The target was the RNase III domain of Ribonuclease 3 from Pseudomonas putida, an enzyme that cleaves double-stranded RNA. The site was a largely helical surface bordered by loops, with a mixture of nonpolar and charged side chains.

Target sequence: LAGLERKLGYTFKNQDQMLLALTHRSYAGRNNERLEFLGDAILNFVAGEALFERFPQAREGQLSRLRARLVKGETLARLARGFDLGDYLRLGSGELKSGGFRRESILADALEALIGAIYLDAD

The starting binder was a 115-residue nanobody: QLQLVESGGGLVQAGGSMRLSCAASRNTPLWGVGWHRQAPGKQRELVAKILFAIPSYADSVKGRFTISRDNTKNTVYLQMNSLKVEDTAVYYCAAGFFGKPWNYWGQGTQVTVSS

Backbone model:
Amino acid sequence: LAGLERKLGYTFKNQDQMLLALTHRSYAGRNNERLEFLGDAILNFVAGEALFERFPQAREGQLSRLRARLVKGETLARLARGFDLGDYLRLGSGELKSGGFRRESILADALEALIGAIYLDAD
Amino acid sequence: QLQLVESGGGLVQAGGSMRLSCAASRNTPLWGVGWHRQAPGKQRELVAKILFAIPSYADSVKGRFTISRDNTKNTVYLQMNSLKVEDTAVYYCAAGFFGKPWNYWGQGTQVTVSS
Repeated sequence: LAGLERKLGYTFKNQDQMLLALTHRSYAGRNNERLEFLGDAILNFVAGEALFERFPQAREGQLSRLRARLVKGETLARLARGFDLGDYLRLGSGELKSGGFRRESILADALEALIGAIYLDAD
Repeated sequence: QLQLVESGGGLVQAGGSMRLSCAASRNTPLWGVGWHRQAPGKQRELVAKILFAIPSYADSVKGRFTISRDNTKNTVYLQMNSLKVEDTAVYYCAAGFFGKPWNYWGQGTQVTVSS
């Protein structure tokens, strides 16, 4: 886990939250889905705020489309692969055997969960 | 711990240009990064930031300053053009998850704009 923390540039005060963010529902009932929900909200807020500040003349529809492009699963999965995030995932045996550590949706969801976890762990 | 080191400051004539660099000790692609400045006797103020790859600027520097980021070098830049005496300050590089709060700060680099 220290390797991932170095790549993220963040060191968790509570390692359990980091482990939870990396835990797919196939692995355990206590998993990253709630953290993913929180992370998704944070990501949309941050992207929305940035677009609002950058493009003060853009209409809401335009801002919404730009935000969707920035936070789409393909973009998030690409970022997650840059962290080698698949190497740190906790997957159930069936999901692991089917290559779940490479799957776009699983990687994107885990990255969102990490964002949620960092948010809760940071002051 | 993330460490930030600024460079590129110095003395420049009004109307001139200067580029500041901020070297980060590790990759920060998800982090908000930004430049702040503090003139003598004034509060530190945000000058420019990149948040989720989107730059934004204080009104006082729009059109003159450009923030950019090279993730392959873990470096953030501030290109300052058409410098004014009012831009004289210590410039600080900062980083934080979403920029709220700014958890990590550099030591600062002095920029002095002479008339």

All structures and binding outcomes here were computed, with no laboratory measurement behind them. Residues are numbered sequentially along each chain, not by an antibody scheme. The starting nanobody, which could not be placed reliably on the target, served as the first working design.

The first variant combined W to Y at position 31 in CDR1, I to V at position 54 in CDR2 and K to Y at position 100 in CDR3. In this variant, the predicted interaction with the target was weakened. Neither it nor its parent had a dependable binding geometry, so the loss could not be traced to any contact or single edit.

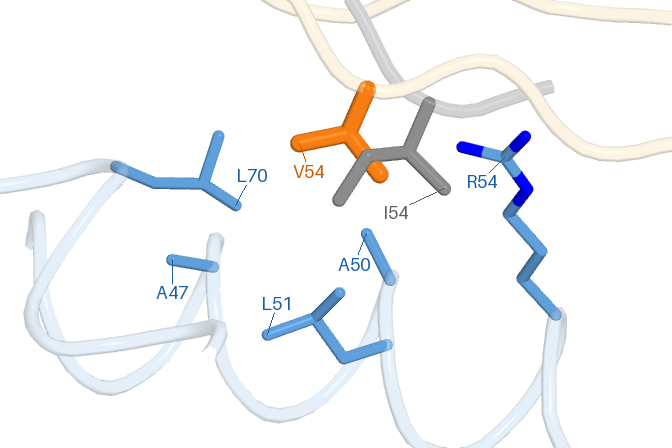
I to V at position 54 near target A50, L51 and R54, with the old side chain gray, the new one orange and target residues blue. Throughout, dashed lines are the polar contacts of just the one model drawn; a bond that most other predictions lack is treated as absent in the text.

F to L at position 52, in CDR2, made predicted binding weaker. The edit replaced an aromatic ring with a smaller branched side chain, but with the binder's placement still uncertain, no structural explanation was available. F52 stayed.

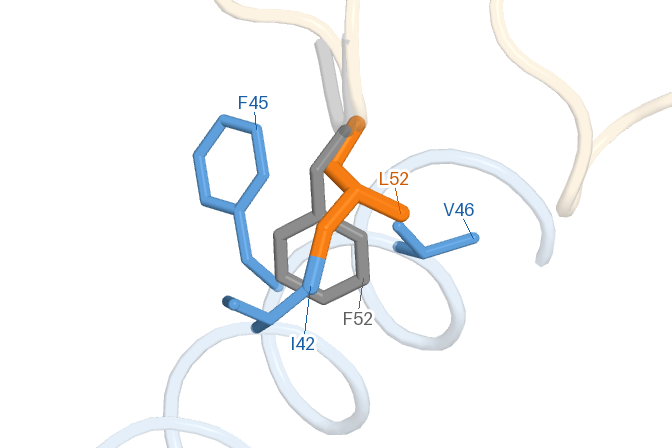
F to L at position 52 with target I42, F45 and V46, the old binder superimposed on the new pose.

Following R to D at position 26 in CDR1, with I to F at position 54 and P to D at position 55 in CDR2, the binder was expected to bind about as tightly as the working design. The added negative charge and aromatic bulk left its position unresolved, and the edits were dropped.

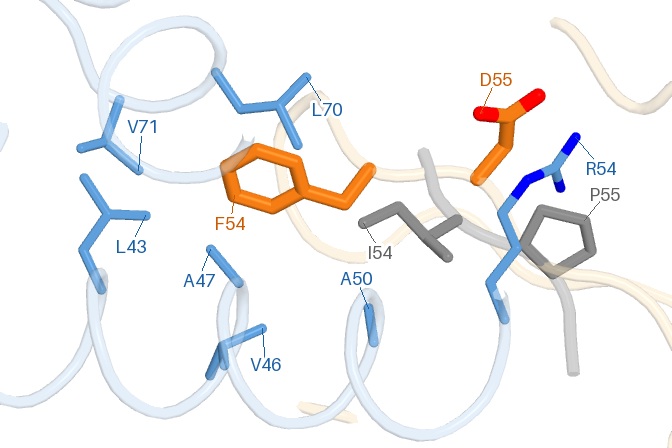
I to F at position 54 and P to D at position 55, with target residues including A50, R54 and L70.

For P to E at position 29, in CDR1, computed binding was essentially unaltered. Trading rigid proline for a flexible acidic residue produced no trustworthy arrangement on the target, and P29 was retained.

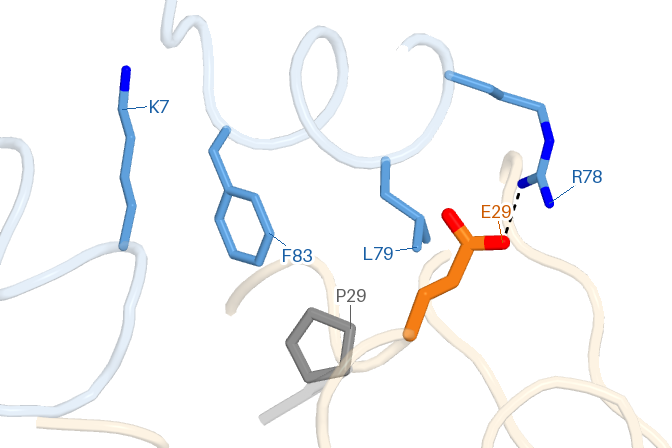
P to E at position 29 with target K7, R78, L79 and F83.

Predicted affinity after S to R at position 56, in CDR2, stood below that of the working design. Arginine brought length and positive charge, but there were no reliable contacts to show whether either mattered. The starting sequence remained the working design.

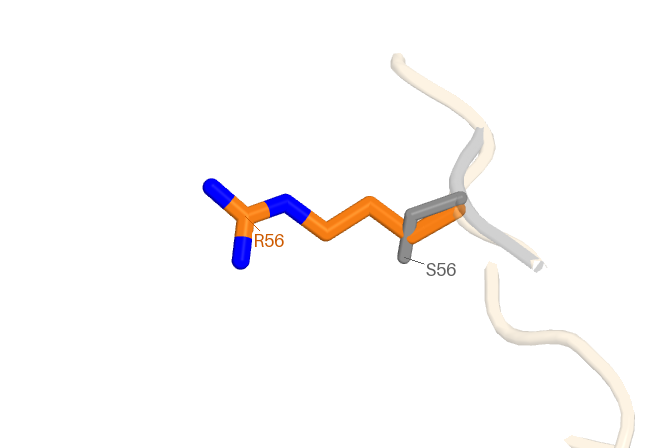
S to R at position 56, the old binder superimposed on the new pose, with no target residue near enough to draw.

In the variant with F to Y at position 98, in CDR3, the predicted interaction was greatly strengthened. The nanobody now took up a well-defined position, with Y98 resting against target L43 and V46. Tyrosine kept a ring suited to that nonpolar helical surface and added a hydroxyl, which may have suited a partly exposed location. No hydrogen bond from it to the target appeared, however, so the contacts did not explain the size of the gain. This variant became the working design.

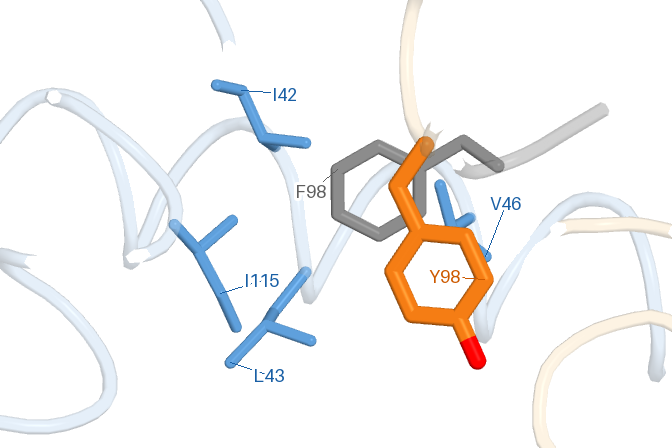
F to Y at position 98 with target I42, L43, V46 and I115.

I to V at position 54, this time alone, made predicted binding little different. Binder I54 had lain against target A50, L51 and R54, and the shorter valine kept A50 and R54 but no longer reached L51. Contacts also shifted elsewhere, including a new hydrogen bond from binder N27 to the backbone of target R6, which may have offset the loss. The working design kept I54.

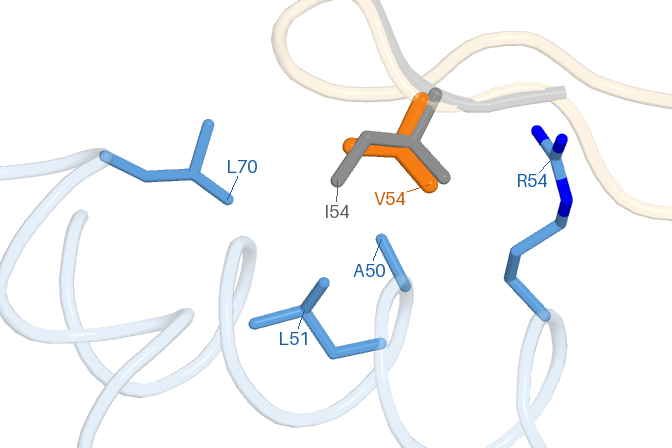
I to V at position 54 with target A50, L51, R54 and L70.

Following P to E at position 55, the binder was predicted to hold the target about as tightly as the working design. Proline had only grazed target R54, whereas glutamate formed a salt bridge and a backbone hydrogen bond with it. Among other shifts, binder N103 lost its hydrogen bond to the backbone of target D123. Exposed charge pairs often repay little more than the cost of shedding water, a possible reason for the flat result. The edit was not kept.

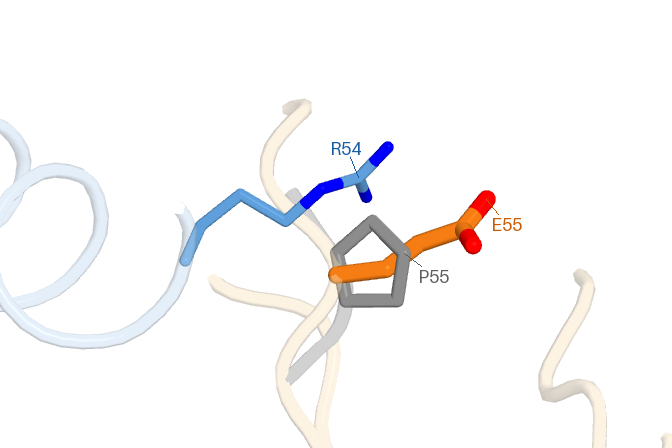
P to E at position 55 with target R54.

For P to E at position 29, L to V at position 51 and Y to F at position 98 together, computed binding was weaker. Binder P29 had sat against target L8 and F83, while E29 met L79 instead, putting a charge beside a nonpolar residue. Binder L51 had covered target V46, E49 and A50, but V51 only brushed V46 and A50. The ring at position 98 kept target V46 and exchanged L43 for I42 and I115, and binder K100 lost its hold on target Y119. No single edit could be blamed, and all were discarded. The complex remained well defined with F98, so the tyrosine hydroxyl was not indispensable for placement.

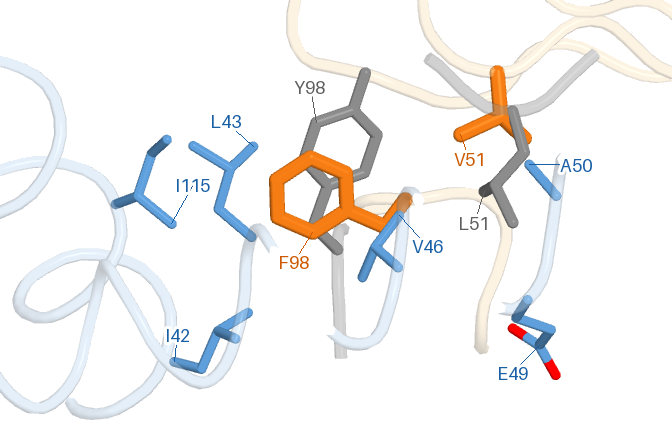
Y to F at position 98 and L to V at position 51, with target I42, L43, V46, E49, A50 and I115.

Predicted affinity after F to T at position 52, G to R at position 99 and K to I at position 100 stood far below that of the working design. Binder F52 had nestled among target L43, A47, L70 and V71, and G99 had lightly touched target I42, V46 and Y119. Binder K100 had lain along target Y119 and A122, hydrogen bonding to their backbones. After the edits, the binder could no longer be placed reliably. Lost nonpolar surface at 52, crowding at 99 and lost hydrogen bonds at 100 were plausible but inseparable causes, and none of the edits was retained.

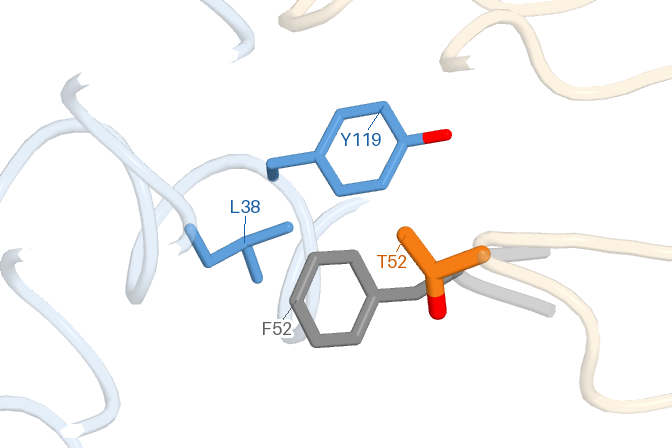
F to T at position 52 with target L38 and Y119, the old binder superimposed on the new pose.

In the variant with L to Y at position 30, in CDR1, the modelled interaction was severely weakened. Leucine had rested on target I115, and with tyrosine the complex had no dependable geometry. This lone edit suggested that the nonpolar surface around I115 could not accommodate a longer, rigid side chain with a polar tip. L30 stayed.

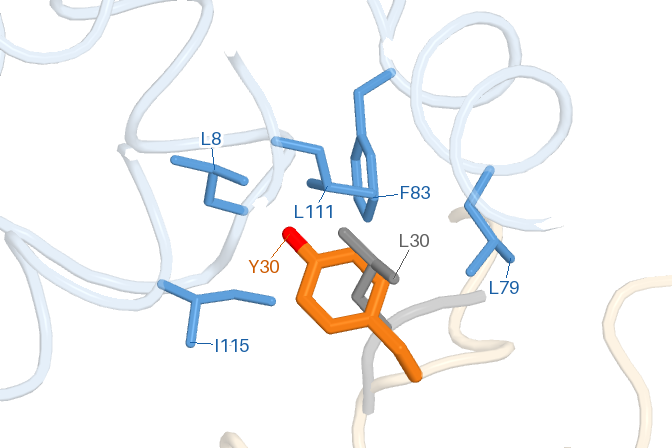
L to Y at position 30 with target L8, L79, F83, L111 and I115, the old binder superimposed on the new pose.

F to L at position 52, now in the presence of Y98, made predicted binding stronger. Where phenylalanine had contacted target L43, A47, L70 and V71, leucine settled against V46 and A47. Binder I54 also reached target L70, although binder N103 lost its hydrogen bond to target D123. The smaller side chain may have let CDR2 fit the helices more closely. The same edit had been unfavorable in the starting nanobody, so its benefit apparently depended on the arrangement that came with Y98. L52 joined the working design.

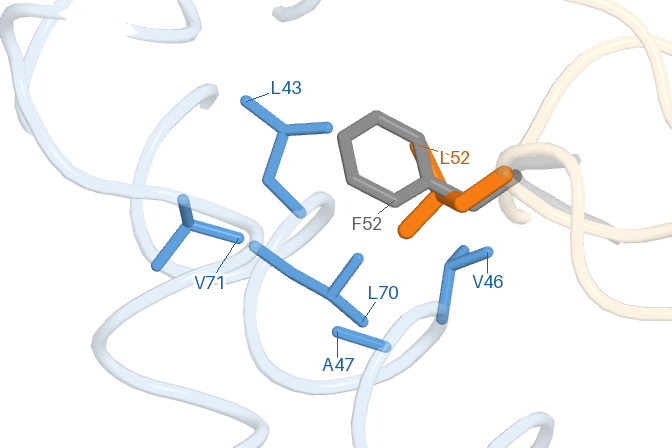
F to L at position 52 with target L43, V46, A47, L70 and V71.

Following K to N at position 49, L to F at position 52 and F to Y at position 97, the binder was expected to bind far less tightly. Binder K49 had formed salt bridges with target E49 and E53, L52 had met target V46 and A47, and F97 had leaned on target I118. The variant had no credible placement. Since F52 had earlier been compatible with a defined complex, the lost charge at 49 or the added hydroxyl at 97 probably contributed, though neither was tested alone. The working design was unchanged.

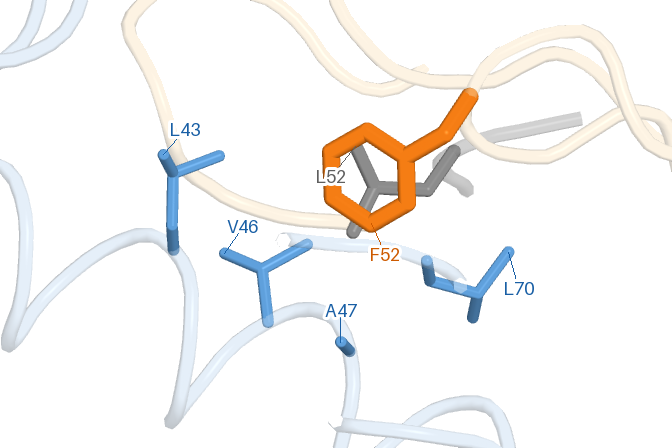
L to F at position 52 with target L43, V46, A47 and L70.

For W to M at position 31, L to T at position 51 and S to V at position 56 together, computed binding was tighter. Binder W31 had only skimmed target L8 and G9, and M31 made no consistent contact. Binder T51 kept target V46 but gave up E49 and A50, while V56 extended serine's contact with target E53 to R54, plausibly using the nonpolar stems of those side chains. Elsewhere, binder N27 hydrogen bonded to the backbone of target R6, L30 reached target L111, and the P55 backbone hydrogen bonded to target R54. Binder K49 lost its salt bridge to target E49. The gain could be credited only to the set, which was carried forward whole.

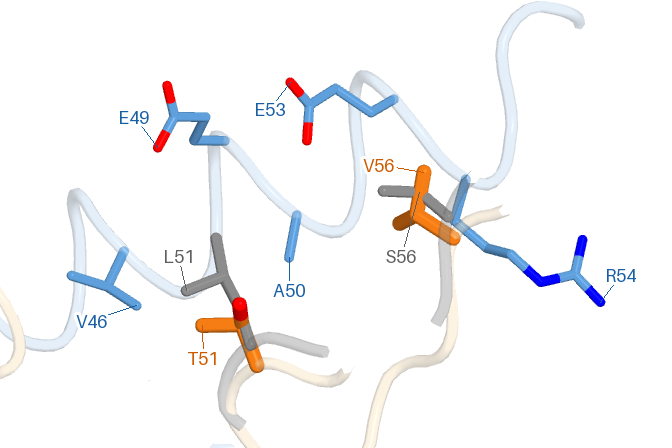
L to T at position 51 and S to V at position 56, with target V46, E49, A50, E53 and R54.

That variant was the best overall, with a confidently modelled interface and far stronger predicted binding than the start. It differed from the starting nanobody by M31, T51, L52, V56 and Y98.

Final sequence: QLQLVESGGGLVQAGGSMRLSCAASRNTPLMGVGWHRQAPGKQRELVAKITLAIPVYADSVKGRFTISRDNTKNTVYLQMNSLKVEDTAVYYCAAGFYGKPWNYWGQGTQVTVSS

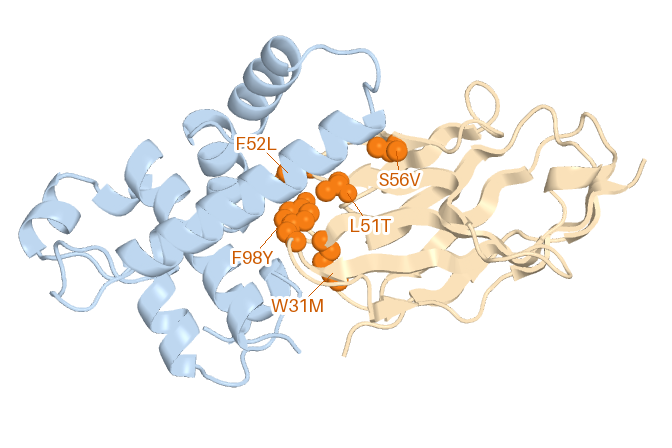
The final complex, with the target pale blue, the binder pale orange and side chains that differ from the start as orange spheres.

The predictions favored a binder that covered the target's nonpolar helical surface with all three CDRs. In CDR3, that meant tyrosine at 98 against target V46 and phenylalanine at 97 against target Y10 and I118. In CDR2, it meant leucine at 52 against target L43, V46 and A47 once Y98 was present, and a branched aliphatic residue at 54, where isoleucine and valine fared alike. Compact T51 and V56 were supported only as a group with M31. In CDR1, P29 met target L8 and F83, and leucine at 30 fitted target L111 and I115.

Polar contacts surrounded this core in the favored model: binder N27 with the backbone of target R6 and K7, K49 with target E53, and K100 with the backbone of target Y119 and A122. An extra salt bridge from position 55 brought no predicted benefit. The predictions argued most clearly against tyrosine at 30. They also disfavored combinations that removed K49 or K100 while placing polar or charged groups at 52, 97 or 99, beside the target's nonpolar surface.